# Mutating a helical minibinder against phosphopantetheine adenylyltransferase

A surface that mixes aromatic and aliphatic side chains with charged, polar loops poses a double problem: a binder has to cover the greasy parts without stranding polar groups away from water. Here that surface belonged to phosphopantetheine adenylyltransferase from a Clostridiaceae bacterium.

Target sequence: MDRLVYSGTFDPFTNGHLDIALRAAKLCSELIILVLNNADKKSLFSFPERLDMIREIVAEQDNIRVDSWPGLLVDYCEKNKVTAIVRGLRSESDFHYERIMAVNNQKMLPECETIFMTASPEYSYISSTMVRTVASFGGNIDHLVPARIASIVADKMKEC

Starting binder: QRRRRRDFSKEERERLMKERMQEALEKLKKSGNSEKAEKIMKVLKKGDDNVALELLALALAGDDDDFDDLLDFFKKFQ

Here is the predicted structure of the unmutated complex.
Amino acid sequence: MDRLVYSGTFDPFTNGHLDIALRAAKLCSELIILVLNNADKKSLFSFPERLDMIREIVAEQDNIRVDSWPGLLVDYCEKNKVTAIVRGLRSESDFHYERIMAVNNQKMLPECETIFMTASPEYSYISSTMVRTVASFGGNIDHLVPARIASIVADKMKEC
Amino acid sequence: QRRRRRDFSKEERERLMKERMQEALEKLKKSGNSEKAEKIMKVLKKGDDNVALELLALALAGDDDDFDDLLDFFKKFQ
Repeated sequence: MDRLVYSGTFDPFTNGHLDIALRAAKLCSELIILVLNNADKKSLFSFPERLDMIREIVAEQDNIRVDSWPGLLVDYCEKNKVTAIVRGLRSESDFHYERIMAVNNQKMLPECETIFMTASPEYSYISSTMVRTVASFGGNIDHLVPARIASIVADKMKEC
Repeated sequence: QRRRRRDFSKEERERLMKERMQEALEKLKKSGNSEKAEKIMKVLKKGDDNVALELLALALAGDDDDFDDLLDFFKKFQ
């Protein structure tokens, strides 16, 4: 049984993230979308808010589970018998950093692989940072994030 | 003091957005990114405000590859 994890801060979850998640879910028995927290970094959405939004987005996917983890990714992977970590790649600079992280993770948990999945062309420019920037200008984000969360994200930025 | 965005009418929000974009475009010109600023201005003049703002966000982040990819994608699928 292949269990994959797709991890990130997802603040917020984007159409780019959804693309990777749905494609990864086709390659395994179960995909865990894992929300990581950076306790030292200010986030737009709280842990519970991010979890609730992602669960609503993927509710119709029988083999996707959503979870959060405050600690090291490799500890989660060991505890949950994850066979591979999925990472999305949008650029050569992404690969440089992701390769370093993959090597470090393999040293700590040799039985857990890292799989890279390239972003689909129409989504490769989308990031949580772009979503937050466009929303902060009052711009339209309907095509950048899943429809179920677009108003939530837009309304959150109106409070700033 | 600054008003919260939720207090603005739709028309006021659009005007404020365009004012903020213009300010950011001037900063791009001054920081040595005049070529990107001109490309964004051309998209904005065509009336593609969403694409222009996305290009601006990428330019502000220094994401040159994604900027070029989005611009090429926009031209291809007009």

All structures and binding changes described here were computational predictions, not experimental observations.

The binder had 78 residues, so every higher residue number below belongs to the target. Initially, binder helices 1 and 3 surrounded target F137, helix 3 also met M130, T133 and V134, and helix 4 reached R90 and Y125. Each trial mutated the reference, meaning the best design so far, and was compared with it.

## Trial 1: M21->E

M21->E was predicted to be deleterious. In helix 1, the methionine had rested against target F137, whereas the variant could not be placed reliably. A carboxylate probably lost too much hydration beside that ring.

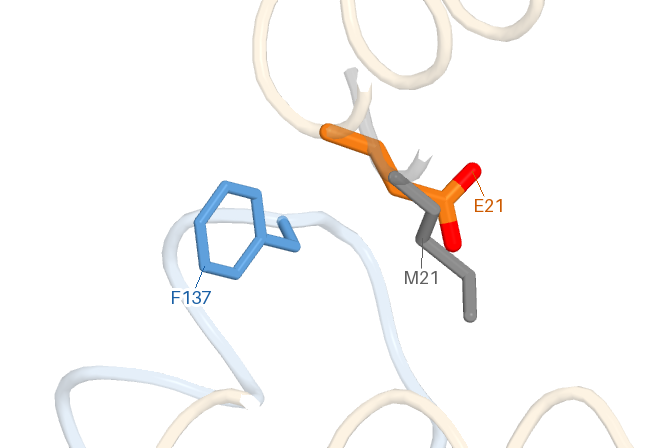
M21->E beside F137, with the old side chain gray, the new one orange and target residues blue. These views use one predicted model apiece and draw its polar contacts as dashes; a bond that most other predictions lack is treated as absent in the text.

## Trial 2: E54->N, D63->S

Together, E54->N and D63->S were predicted to impair binding. E54 in helix 3 had hydrogen-bonded to target Y125 and H143, while loop residue D63 only grazed R90. No dependable complex emerged. The shorter asparagine may have missed its partners, but neither mutation was isolated.

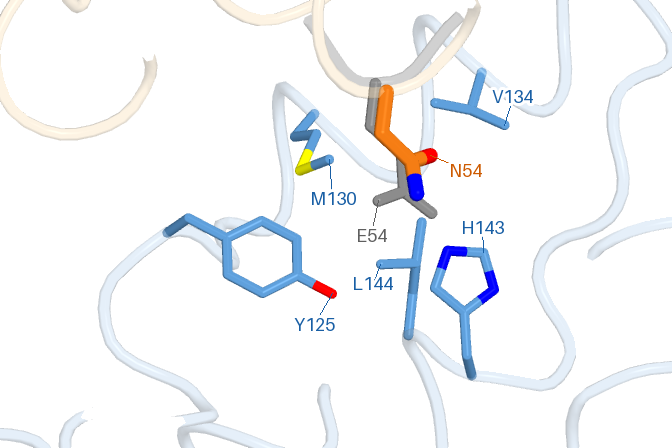
E54->N with target Y125, M130 and H143.

## Trial 3: R5->P, E23->A

R5->P with E23->A was predicted to be neutral, so the starting design remained the reference. Proline gave up the loop arginine's hydrogen bond to the target S136 backbone and its contact with K158, suggesting that both were dispensable. Position 23 had no lasting contact either way.

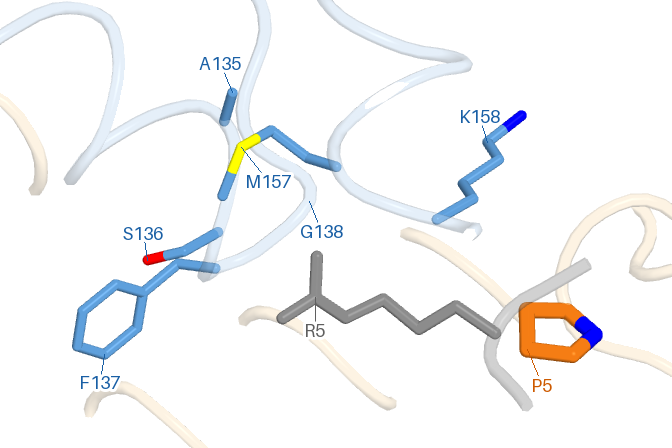
R5->P near target S136 and K158.

## Trial 4: D66->E

D66->E was predicted to improve binding and was carried forward. This helix 4 residue kept its salt bridge to target R90 and its contact with Y125, and added a hydrogen bond to S91. The extra reach may have outweighed approaching the negative D94. Elsewhere, binder N50 and A57 gained contacts, while E54 lost its bond to Y125.

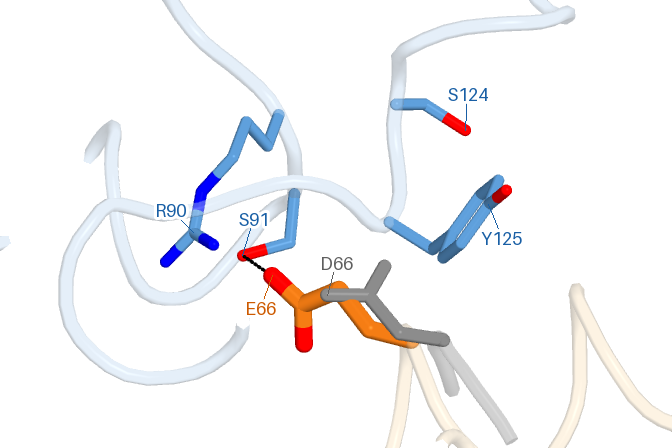
D66->E with target R90, S91 and Y125.

## Trial 5: R20->K, A24->H, A57->V, L58->F

The combination of R20->K, A24->H, A57->V and L58->F was predicted to be severely damaging. R20 and A24 had flanked target F137, while A57 and L58 lay against M130. The variant had no convincing placement, perhaps because three enlarged side chains crowded the interface.

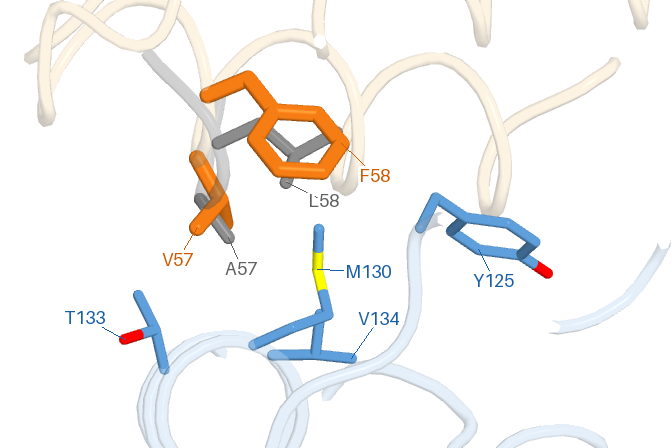
A57->V and L58->F with target Y125, M130 and T133.

## Trial 6: R5->P, D65->E

Pairing R5->P with D65->E was predicted to be beneficial, giving a new reference. Proline dropped the contact with target K158. In helix 4, E65 still touched S91 and gained a hydrogen bond to S93, despite the nearby negative E92. Since R5->P had appeared in a neutral pair, the longer acid seemed the likelier contributor.

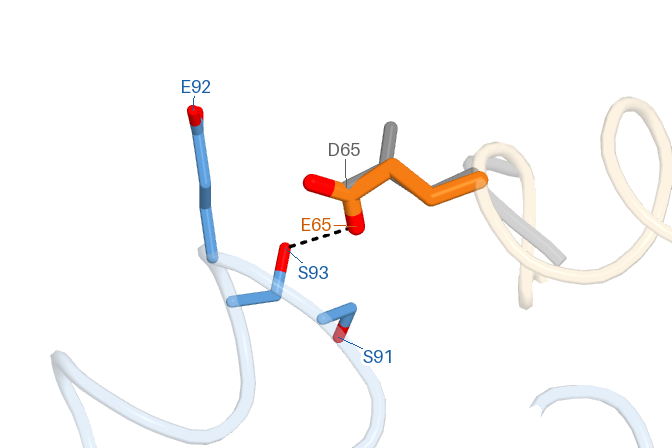
D65->E beside target S91, E92 and S93.

## Trial 7: R20->Y, L53->E, E54->M, E66->K

R20->Y, L53->E, E54->M and E66->K were predicted to impair binding greatly. No reliable arrangement was found. Plausible causes included a charge where L53 had covered target V134 and F137, a lysine facing the positive R90, and removal of the side chains bonded to S136 and H143.

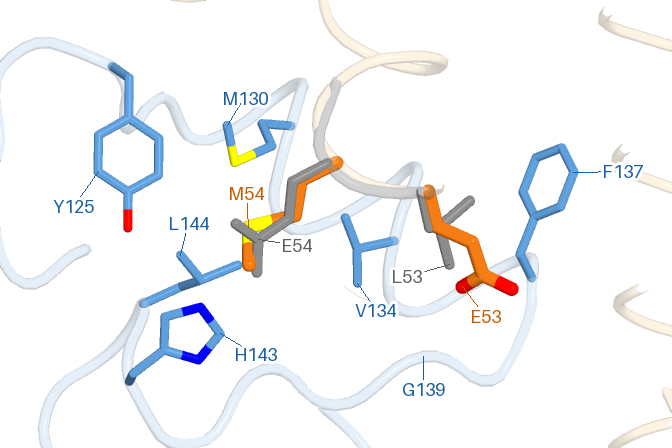
E54->M and L53->E, overlaid on the reference pose, with target M130, V134, F137 and H143.

## Trial 8: R20->V, A57->S, L58->A, E66->I

A strongly deleterious effect was predicted for R20->V, A57->S, L58->A and E66->I, and the binding geometry became uncertain. A57 and L58 had covered target M130, which a hydroxyl and a shortened side chain would probably do poorly. Valine and isoleucine also lacked the polar groups that had engaged S136 and R90.

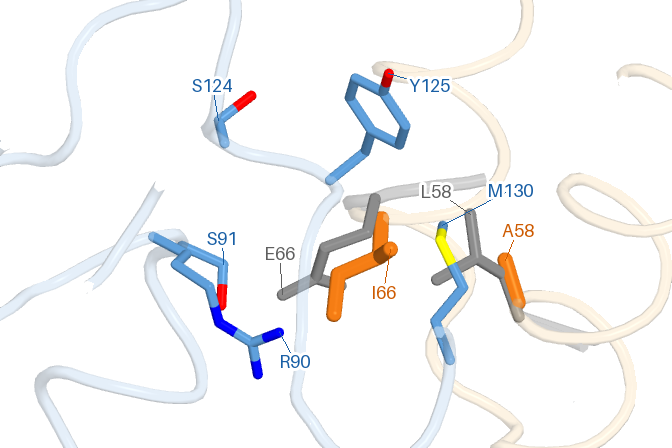
E66->I and L58->A, overlaid on the reference pose, with target R90, Y125 and M130.

## Trial 9: L53->W

L53->W alone was predicted to be highly damaging. The helix 3 leucine had fitted against target V134 and F137, but tryptophan yielded no trustworthy complex. Hydrophobicity was apparently insufficient here, with the rigid indole probably too large for the space.

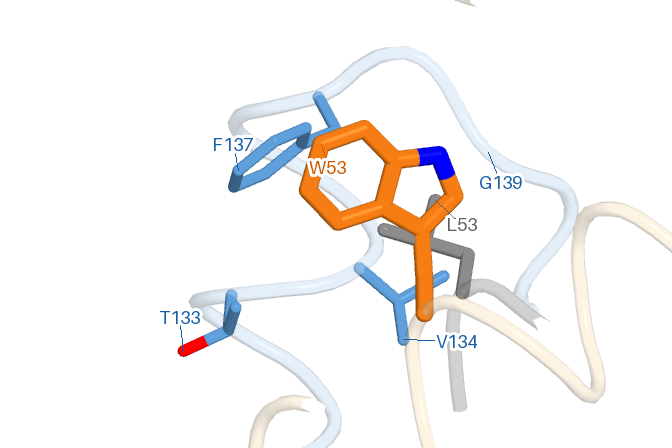
L53->W, overlaid on the reference pose, with target V134 and F137.

## Trial 10: R20->K, E66->A

R20->K with E66->A was predicted to be advantageous, and both were kept. K20 stayed against target F137 without arginine's bond to S136. A66 still touched Y125, giving up the links to R90 and S91 but also the like charge beside D94. Binder D63 took over the R90 salt bridge and L58 reached Y125, so repulsion may have been relieved at little cost.

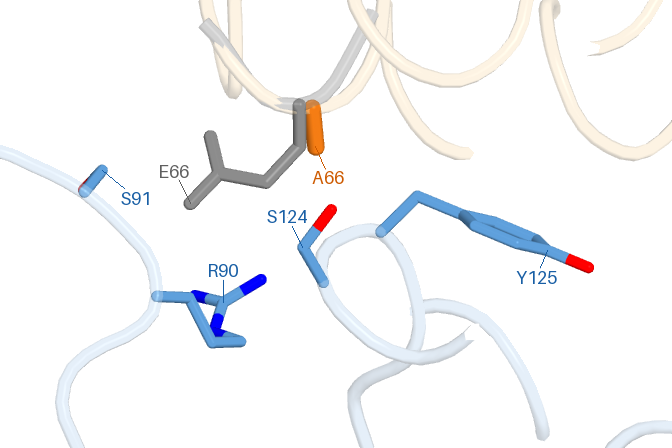
E66->A with target R90, S91 and Y125.

## Trial 11: K46->E, N50->D, A61->L, F73->Y

K46->E, N50->D, A61->L and F73->Y were jointly predicted to improve binding, and all entered the reference. Where alanine had only brushed target T129, L61 in helix 3 covered T129 and M130. D50 hydrogen-bonded to N140 and Y73 met E122, while position 46 stayed off the interface. These additions plausibly outweighed losing the salt bridge from D63 to R90, although no single mutation could be credited.

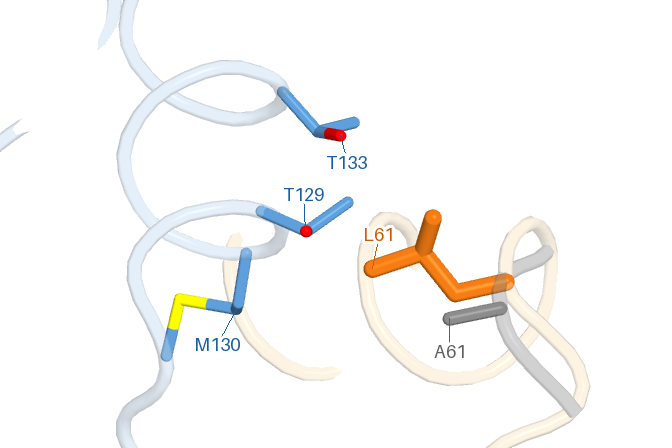
A61->L with target T129, M130 and T133.

## Trial 12: P5->Q, A57->Q, L61->Y, A66->F

P5->Q, A57->Q, L61->Y and A66->F were predicted to be very deleterious. The old residues had touched target K158, T133, T129 and Y125, respectively. Every replacement was larger, so crowding could explain why the variant found no clear fit.

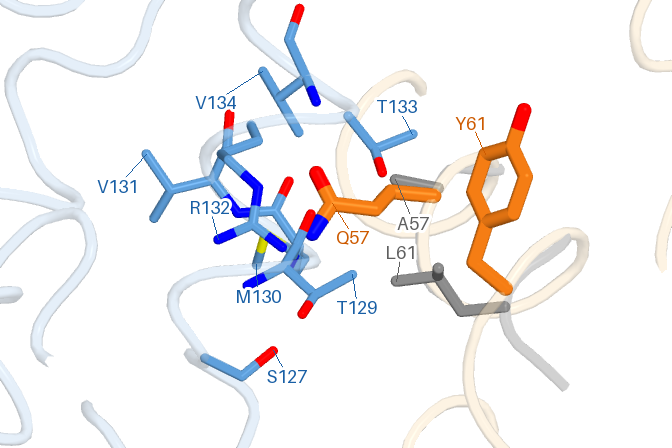
A57->Q and L61->Y, overlaid on the reference pose, with target T129, M130 and T133.

## Trial 13: A57->L, D69->Y

Combining A57->L and D69->Y was predicted to impair binding sharply, leaving the complex poorly defined. A57 had sat against target T133, whereas D69 in helix 4 merely skimmed R90 and S124. Leucine may have propped helix 3 away from the target, though the tyrosine could also have contributed.

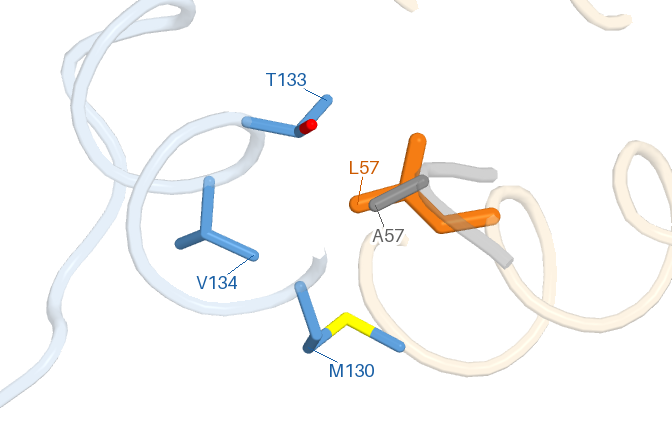
A57->L with target M130, T133 and V134.

## Trial 14: M17->N, L70->M

M17->N plus L70->M was predicted to be strongly damaging. Position 17 in helix 1 still touched target F137, and position 70 in helix 4 still touched Y125, so the contacts did not explain the drop. Polar asparagine may simply have been a poorer partner for the ring.

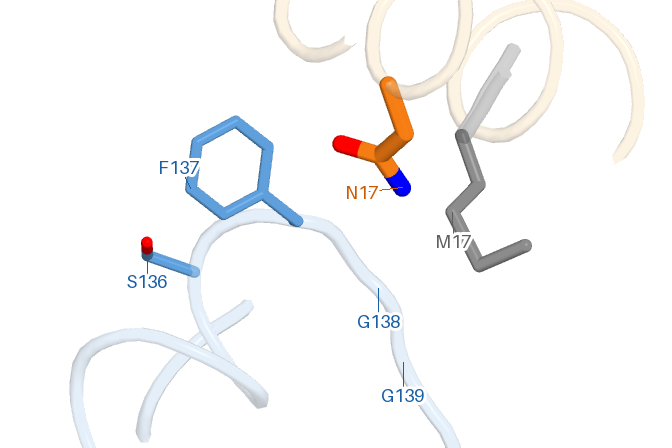
M17->N beside target F137 and G138.

## Trial 15: L58->N

On its own, L58->N was predicted to be severely deleterious. Leucine had lain against target Y125 and M130. Asparagine kept the M130 contact and hydrogen-bonded to the Y125 backbone, while binder D63 regained its salt bridge to R90. These polar gains apparently could not replace nonpolar packing.

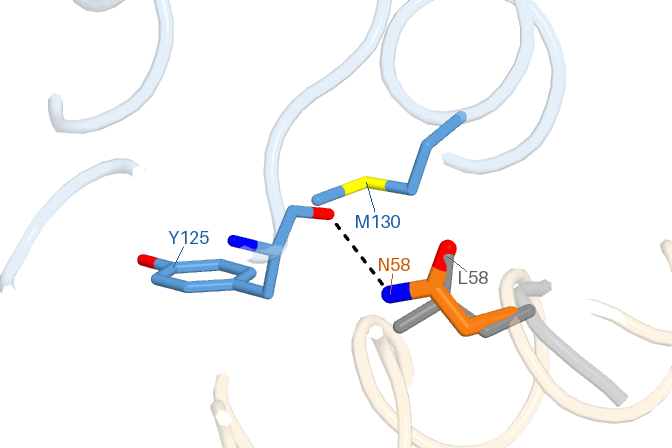
L58->N with target Y125 and M130.

## Trial 16: M41->E, L70->M

M41->E and L70->M were predicted to impair binding. Position 41 in helix 2 made no persistent target contact, M70 stayed on Y125, and binder E65 lost its bond to S93. The cause was unclear: glutamate might have disturbed the binder's fold, or flexible methionine might have suited Y125 less well.

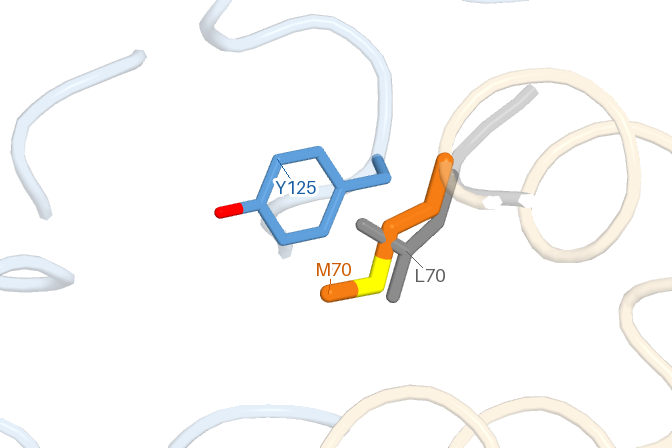
L70->M beside target Y125.

## Trial 17: M21->Y, A24->M, L53->V, E54->N

The set M21->Y, A24->M, L53->V and E54->N was predicted to be highly damaging. The first three positions had surrounded target F137, and E54 had touched M130. Reshaping the pocket around the ring may have spoiled its fit, but no credible complex was available to check.

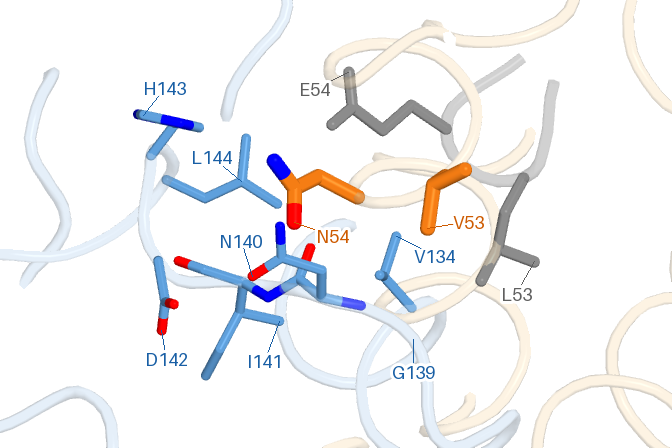
E54->N and L53->V, overlaid on the reference pose, with target V134, H143 and L144.

## Trial 18: R6->K, E54->I

R6->K with E54->I was predicted to be deleterious. Loop position 6 lost a marginal contact with target E159. I54 kept M130 and added Y125 and L144, but binder L58 lost its own contact with Y125.

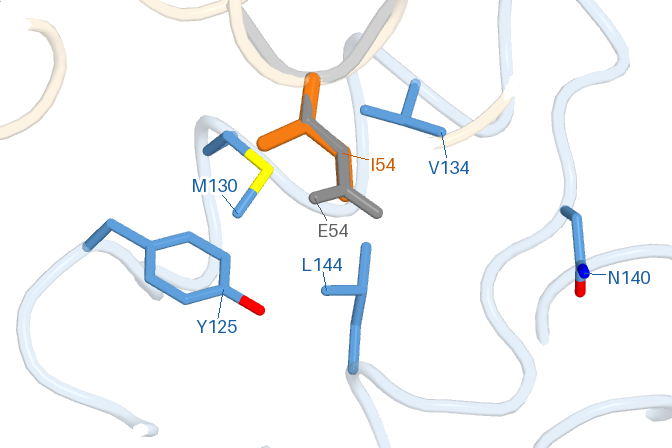
E54->I with target Y125, M130 and L144.

## Trial 19: E54->I

By itself, E54->I was also predicted to impair binding, so that effect did not require R6->K. Isoleucine again reached target Y125 and L144, and binder D63 paired with R90, while L58 left Y125. The branched side chain may have displaced a more valuable neighbouring contact.

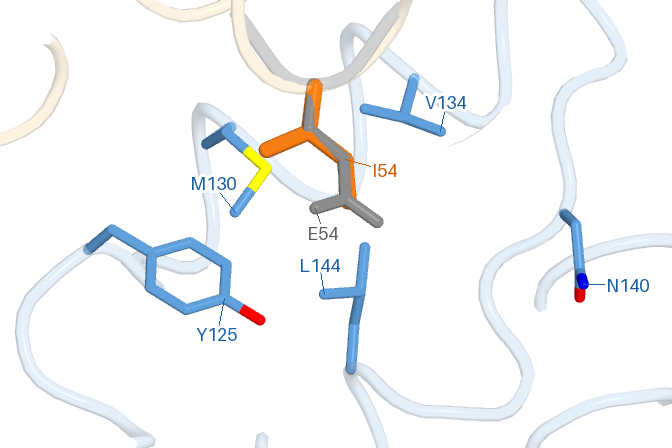
E54->I among target Y125, M130, V134 and L144.

## The final design and what the target favored

The best design came from trial 11, with predicted binding far better than at the start. It carried R5->P, R20->K, K46->E, N50->D, A61->L, D65->E, D66->A and F73->Y.

Final binder: QRRRPRDFSKEERERLMKEKMQEALEKLKKSGNSEKAEKIMKVLKEGDDDVALELLALALLGDDEAFDDLLDYFKKFQ

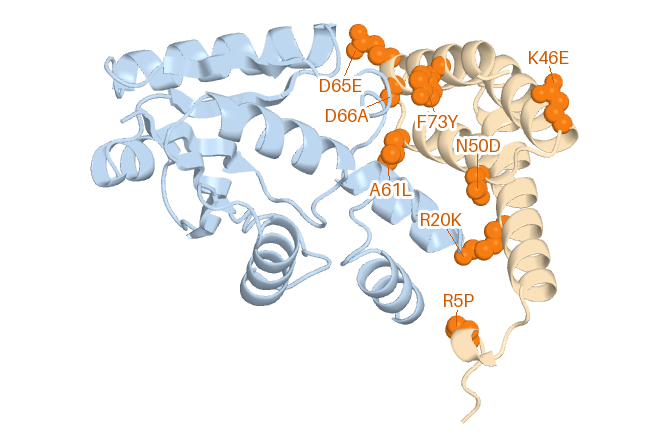
The final complex, with the target pale blue, the binder pale orange and side chains differing from the start as orange spheres.

The predictions favored a snug, largely nonpolar pocket for target F137, built from binder M17, K20, M21, A24, L53, L56 and L60. They also favored leucines at 58, 61 and 70 across target Y125, T129 and M130, with alanines at 57 and 66. At the rim, the preferred design offered hydrogen bonds from D50 to target N140 and from E65 to S91 and S93, and set Y73 against E122. Many of these preferences rested on combined mutations.

Single mutations gave the clearest predicted warnings: avoid negative charge at 21, a bulky ring at 53, isoleucine in place of glutamate at 54, and a polar amide at 58. Additional contacts were not favored when they came at the expense of existing nonpolar packing.